Biochemist: The target is an exosortase system-associated protein of the TIGR04073 family, from Methylococcaceae. Its sequence is: MKQFRTLTLATAFALMTLASGAQADSAQKFGRGLAGMTCGVLELPGNIVKETRAKGPIGIPVGLALGVGMIVTRELVGVYEFLTAPFPVPPGFRPILSPEYPWDYFK

The starting binder is a nanobody: DVQLVESGGGLVQPGGSLRLSCAASESISSLTPLAWYRQGPGEQRELVAVILSLDFTYYADSVKGRFTISRDNAKNMVYLLMSNLRPEDTAVYYCNRYDDEPWGQGTQVTVSS

In silico complex, binder last:
């Protein structure tokens, strides 16, 4: 009786940790989507920083052009990740964009 | 992780055309920014072309009007159509998500008579 209850509790705990793992990935995708939708404007200064680090001052106009396009892209991807957060699309809840968060350009 | 494998490089005469292909190992979203880069001998890797969401495109000034980036999401393919090739276009061309890493092996394009 006690051994059976112990096995049942261990099984329930294992199932709960597995479910928590899937919910954590979904929650991360949800938070990533919100970050993209709310902070997508950071793509502009972020891409300027990125291209300036790569090319020096001539990277500024390149980063400006790509940054404007990336604002739109980050917003669209943010909406997608937010709305599809419970689902593993792409498989494994992998981020669609790099850097994963708009503020990562400045690290 | 999605792998992107470049192909289609080769030797071509100046003024010629070549189409590079990039195959993804699994389905990629039409929202995914994809890019072509190149690295010439003794040079730093440089951005050549980008295709963003909604098929917005960006081209480096050195290739604008000569190169065309496109994608076929049904086939999980990205293409770079290179026209009016010049010897300075000689490089190893890389396909990747617009993010830097990791890099594949690339495909060599050589423009020489």

Where does it sit?

Structural biologist: Every structure and outcome here is a computed prediction, untested by experiment. With each chain numbered sequentially, the site is a largely nonpolar helical surface from target Val62 to Tyr80, a loop from Arg94 to Pro99, and a polar patch including Asn47, Lys50 and Tyr105.

Biochemist: Call the best design so far the template. What happens with tyrosine in place of its Leu54, tryptophan in place of Tyr58 and proline in place of Arg97?

Structural biologist: The modelled interface deteriorates sharply, leaving no reliable pose. In the template, Leu54 rests on target Leu76, Tyr58 covers target Val62, Ala65 and Leu66, and Arg97 hydrogen-bonds to the target backbone at Pro95 and Ile96. Proline cannot donate those bonds, though the larger rings may also matter.

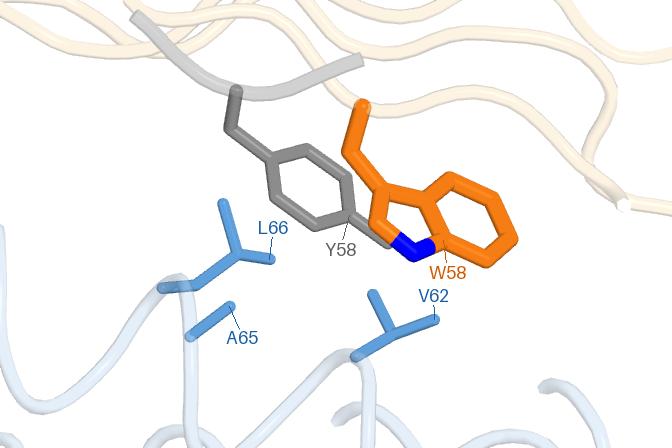
Tryptophan in place of Tyr58 near target Val62, Ala65 and Leu66, with the old side chain gray, the new orange and the target blue. In every panel, a dashed line is a polar contact in that particular model; only those that persist from model to model count as bonds in the text.

Biochemist: And aspartate in place of Thr32?

Structural biologist: That substitution is predicted to be very harmful. Thr32 grazes target Ile96, and the mutant has no dependable placement. That slight contact hardly explains the loss.

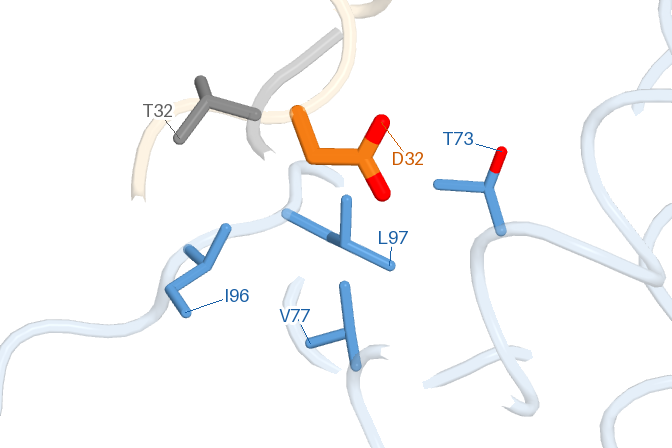
Aspartate in place of Thr32, overlaid on the template pose near target Ile96 and Leu97.

Biochemist: What about tryptophan in place of Glu26, leucine in place of Ser29 and glutamine in place of Ser53?

Structural biologist: The modelled interface deteriorates badly, and the pose becomes uncertain. Glu26 forms a salt bridge with target Arg94, which tryptophan cannot keep. Ser29 brushes target Ile96 and Ser53 hydrogen-bonds to target Thr73, where longer side chains may fit poorly.

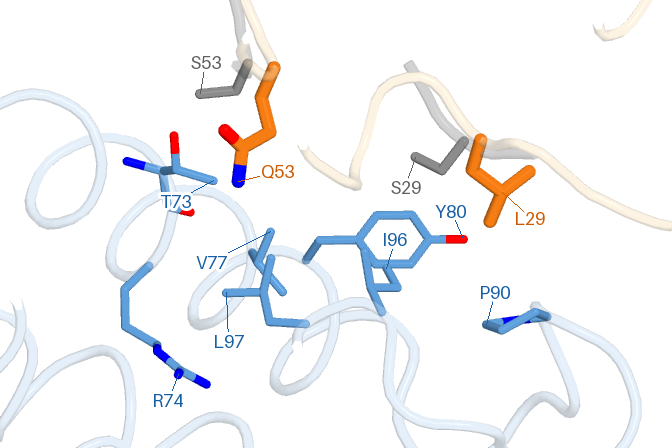
Glutamine in place of Ser53 and leucine in place of Ser29, overlaid on the template pose near target Thr73 and Ile96.

Biochemist: Phenylalanine in place of Ser29, with alanine in place of Leu52?

Structural biologist: The pair is predicted to be very harmful, with no clear pose. Leu52 lies over target Gly69. Glycine has no side chain, so alanine may leave a gap there, though the added phenylalanine could contribute.

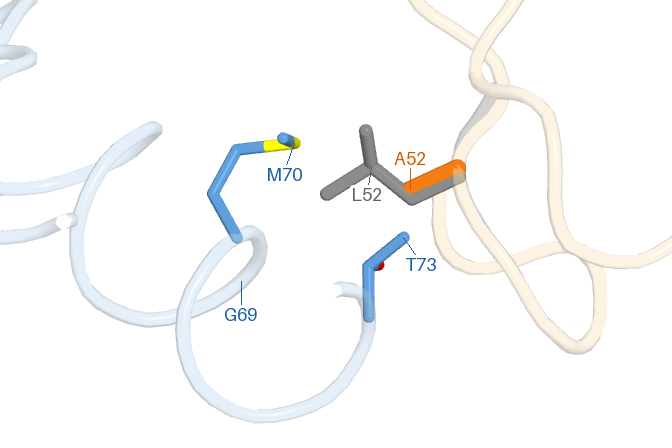
Alanine in place of Leu52, overlaid on the template pose near target Gly69 and Met70.

Biochemist: Histidine in place of Val50 and tryptophan in place of Arg97?

Structural biologist: The modelled interface deteriorates greatly, and no convincing arrangement emerges. Val50 meets target Leu66, a nonpolar partner that may suit histidine less, and tryptophan probably cannot reproduce arginine's bonds to the target loop.

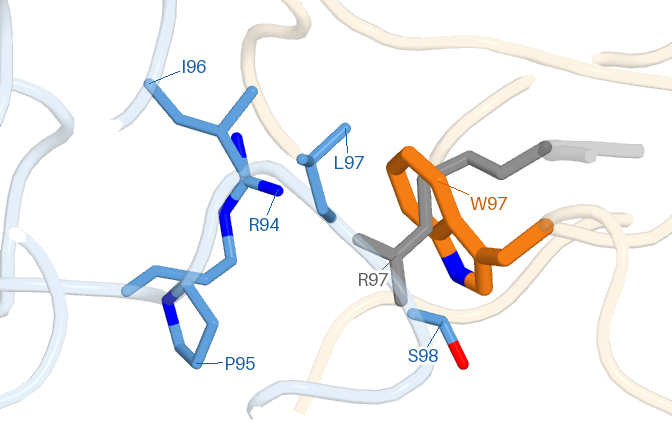
Tryptophan in place of Arg97, beside target Pro95 and Ile96.

Biochemist: How about aspartate in place of Thr32 with alanine in place of Ser53?

Structural biologist: The modelled interface improves, and this mutant becomes the template. Asp32 forms a salt bridge with target Arg94, while Ala53 sits against target Thr73 and hydrogen-bonds to it through the backbone. Binder Val2 and Leu52 gain contacts with target Arg94 and Met70, respectively. However, binder Pro33 leaves target Thr73, and binder Arg97 nears the similarly charged target Arg94. Since aspartate alone is predicted to be harmful, alanine makes the difference in this background, perhaps by letting the binder settle differently.

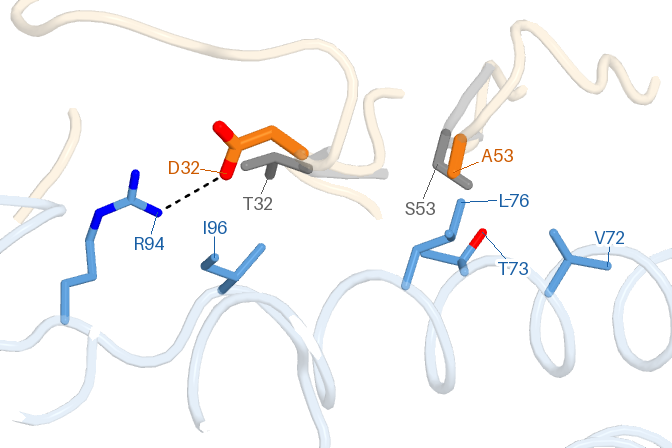
Alanine in place of Ser53 and aspartate in place of Thr32, with target Thr73 and Arg94.

Biochemist: Aspartate in place of Leu31 and proline in place of Leu54?

Structural biologist: Together they are predicted to be very harmful, leaving the placement unresolved. Leu31 nestles against target Leu76, Val77 and Tyr80, and Leu54 also touches that leucine. Burying a charge there is probably costly, and proline may distort the binder's loop.

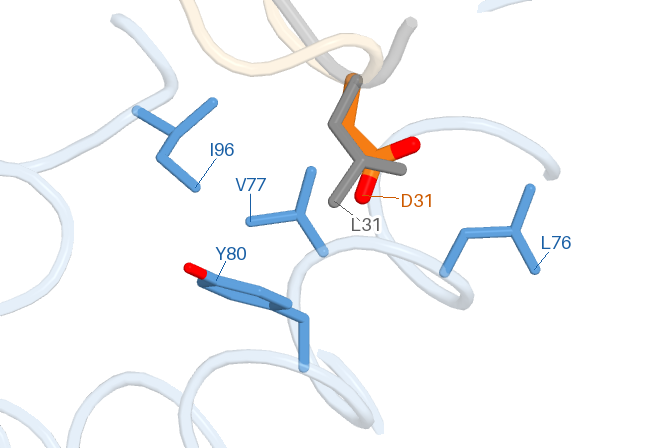
Aspartate in place of Leu31, overlaid on the template pose near target Leu76, Val77 and Tyr80.

Biochemist: What does glutamine in place of Asp99 do?

Structural biologist: The modelled interface improves greatly, so it joins the template. Asp99 has a salt bridge with target Lys50 and a backbone hydrogen bond to target Ser98. Gln99 keeps that backbone bond, hydrogen-bonds to target Lys50, Tyr105 and the Ser98 backbone, and lies against Lys50 and Ser98. A longer side chain that both donates and accepts hydrogen bonds apparently suits this patch better than a charge.

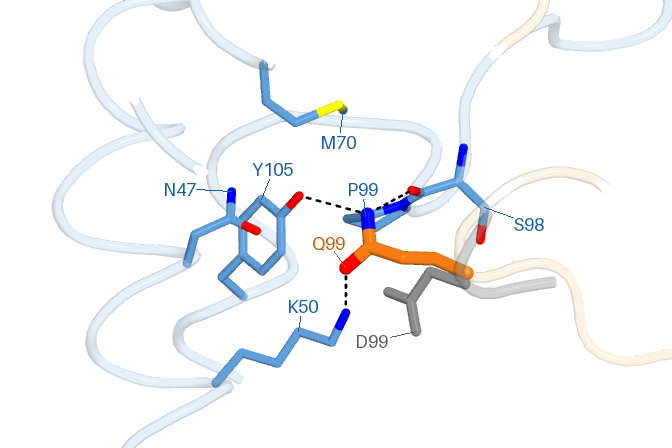
Glutamine in place of Asp99, among target Lys50, Ser98 and Tyr105.

Biochemist: And alanine in place of Leu52, glycine in place of Ala53 and aspartate in place of Gln99?

Structural biologist: The modelled interface deteriorates steeply, without a trustworthy pose. The mutant gives up glutamine's bonding network and trims side chains facing target Gly69, Met70 and Thr73. Both losses plausibly contribute.

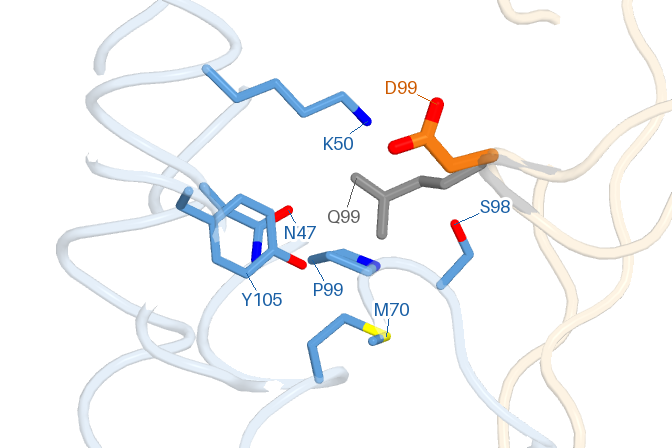
Aspartate in place of Gln99, overlaid on the template pose near target Lys50, Ser98 and Tyr105.

Biochemist: Valine in place of Leu54?

Structural biologist: It is predicted to be harmless but brings no gain, so the template keeps leucine. Leu54 presses against target Val72 and Leu76, which the shorter valine only skims. Close packing here seems dispensable.

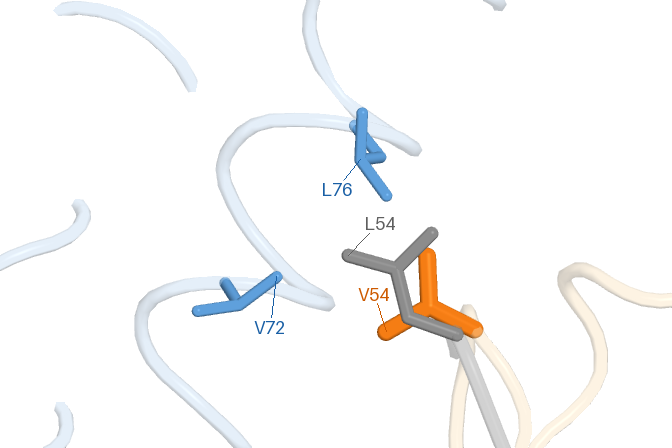
Valine in place of Leu54, beside target Val72 and Leu76.

Biochemist: What of serine in place of Ala53, isoleucine in place of Arg97 and lysine in place of Tyr98?

Structural biologist: That combination is predicted to be very harmful, and its pose is doubtful. Tyr98 hydrogen-bonds to target Lys50 and covers target Leu66 and Met70, surroundings that could disfavor a positive charge. Isoleucine cannot make arginine's side-chain bonds, and serine restores the unfavorable pairing with binder Asp32.

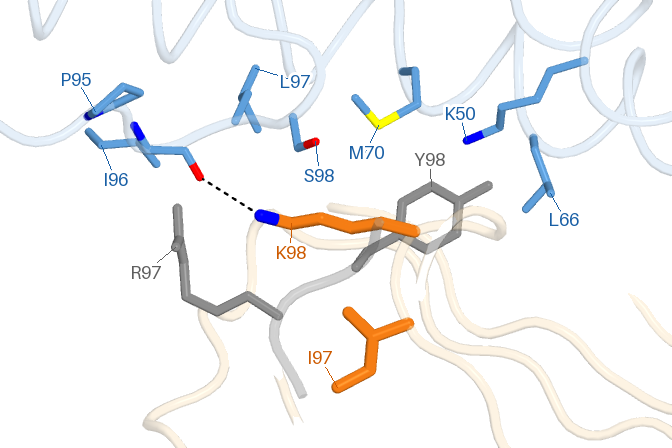
Lysine in place of Tyr98 and isoleucine in place of Arg97, near target Lys50, Met70 and Ile96.

Biochemist: Glutamate in place of both Leu31 and Leu52, plus glycine in place of Ala53?

Structural biologist: The modelled interface deteriorates severely, with no settled placement. The leucines cover nonpolar surface around target Val77 and Met70, which would probably repay little of the cost of stripping water from glutamate. Glycine also removes the methyl group by target Thr73.

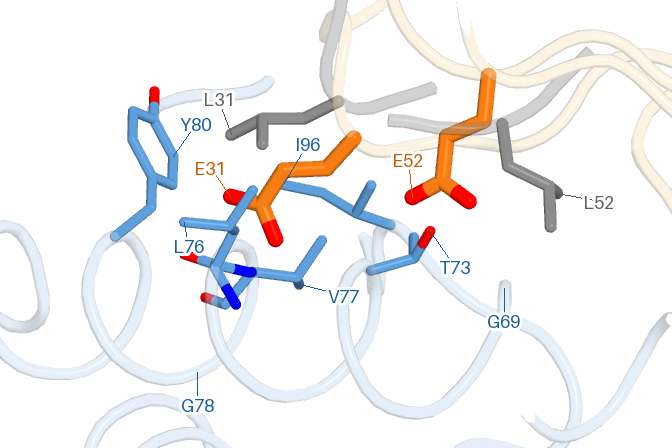
Glutamate in place of Leu31 and Leu52, overlaid on the template pose near target Gly69, Val77 and Tyr80.

Biochemist: Methionine in place of Leu52, isoleucine in place of Phe56 and asparagine in place of Asp100?

Structural biologist: These are predicted to be helpful, and all three enter the template. Met52 retains leucine's contacts with target Gly69 and Met70. Ile56 keeps phenylalanine's contact with target Gly69 and adds Val72, while Asn100, like aspartate, only brushes target Ser98. Binder Pro33 also gains target Met70 and Thr73. A closer fit along the helix may be responsible, but no substitution can be credited alone.

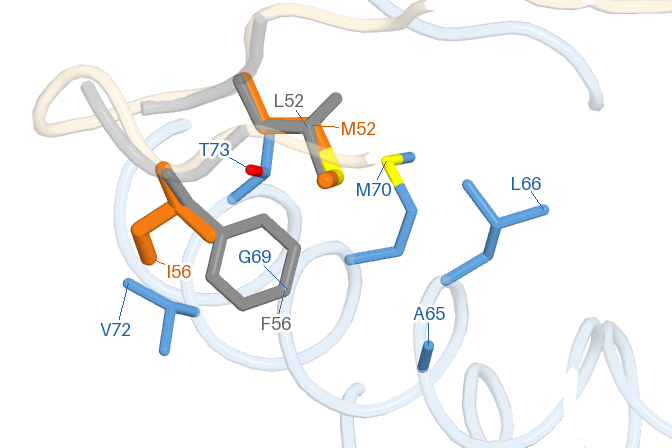
Methionine in place of Leu52 and isoleucine in place of Phe56, with target Gly69, Met70 and Val72.

Biochemist: How does leucine in place of Tyr98 fare?

Structural biologist: The modelled interface deteriorates. Tyr98 hydrogen-bonds to target Asn47 and Lys50 while resting on Leu66 and Met70; leucine merely grazes target Met70 and Ser98. Binder Gln99 also loses its packing against target Ser98 and Tyr105, suggesting that tyrosine helps position its neighbor.

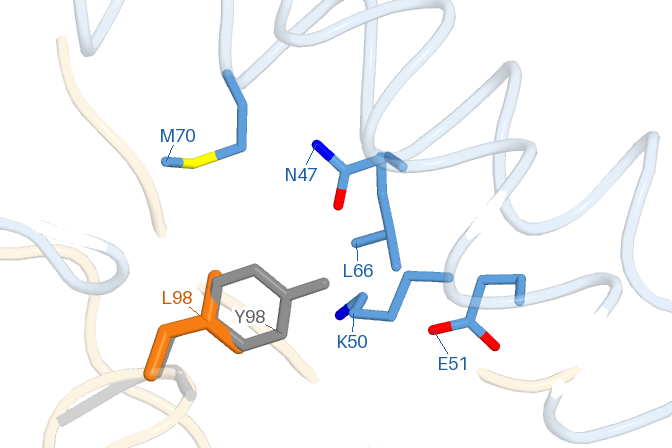
Leucine in place of Tyr98, near target Asn47, Lys50, Leu66 and Met70.

Biochemist: Glycine in place of Ser29, glutamate in place of Ala53 and lysine in place of Arg97?

Structural biologist: The set is predicted to be very harmful, yielding no credible pose. Ser29 has no consistent contact to lose. Glutamate may crowd target Thr73, and lysine, despite keeping the charge, may not match arginine's bonds to target Pro95 and Ile96.

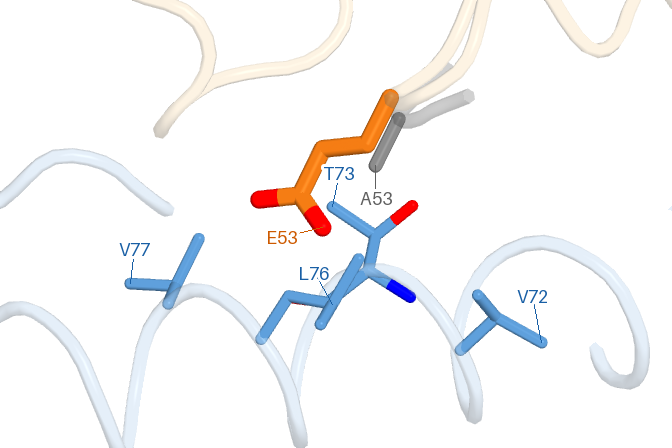
Glutamate in place of Ala53, overlaid on the template pose near target Thr73 and Leu76.

Biochemist: And glutamate in place of Asp32, leucine in place of Ile56 and glutamate in place of Tyr98?

Structural biologist: The modelled interface deteriorates drastically, and the binder cannot be placed reliably. Losing tyrosine's ring over target Leu66 and Met70 is a likely cause, although the subtler substitutions could disturb the salt bridge to target Arg94 and the fit at target Gly69 and Val72.

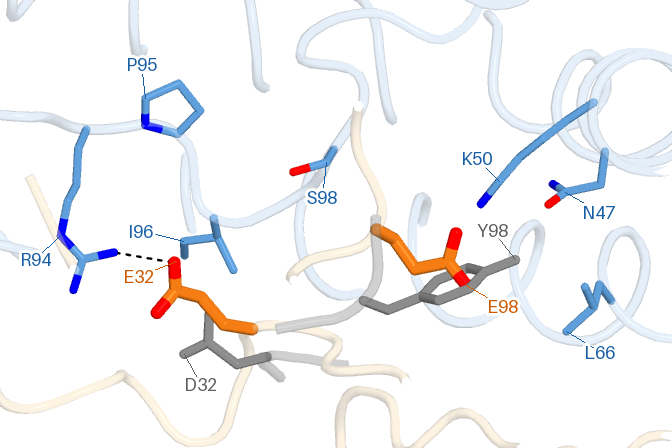
Glutamate in place of Tyr98 and Asp32, with target Lys50, Leu66 and Arg94.

Biochemist: Which design comes out best?

Structural biologist: The one carrying Asp32, Met52, Ala53, Ile56, Gln99 and Asn100. Its modelled interface improves greatly on the start and is confidently predicted: DVQLVESGGGLVQPGGSLRLSCAASESISSLDPLAWYRQGPGEQRELVAVIMALDITYYADSVKGRFTISRDNAKNMVYLLMSNLRPEDTAVYYCNRYQNEPWGQGTQVTVSS

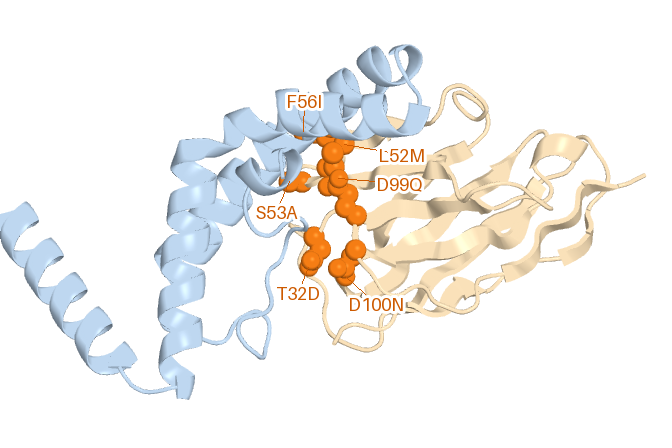
The final complex, with the target pale blue, the binder pale orange and the substituted side chains as orange spheres.

Biochemist: So what does this target want from a binder?

Structural biologist: The predictions favor nonpolar cover for its helical surface, supplied by binder Leu31, Pro33, Val50, Met52, Ile56 and the ring of Tyr58, with leucine or valine at position 54. At the polar edge, they favor binder Arg97 for bonding to the loop backbone, Tyr98 for both ring and hydroxyl, and Gln99 for its neutral amide. Binder Asp32 is favored opposite target Arg94 when accompanied by the small Ala53.

They disfavor binder Asp32 paired with Ser53, leucine at 98 and aspartate at 99. Charges at binder positions 31, 52 or 53, alanine at 52 and replacing Arg97 also look worth avoiding, though that evidence comes only from combined substitutions.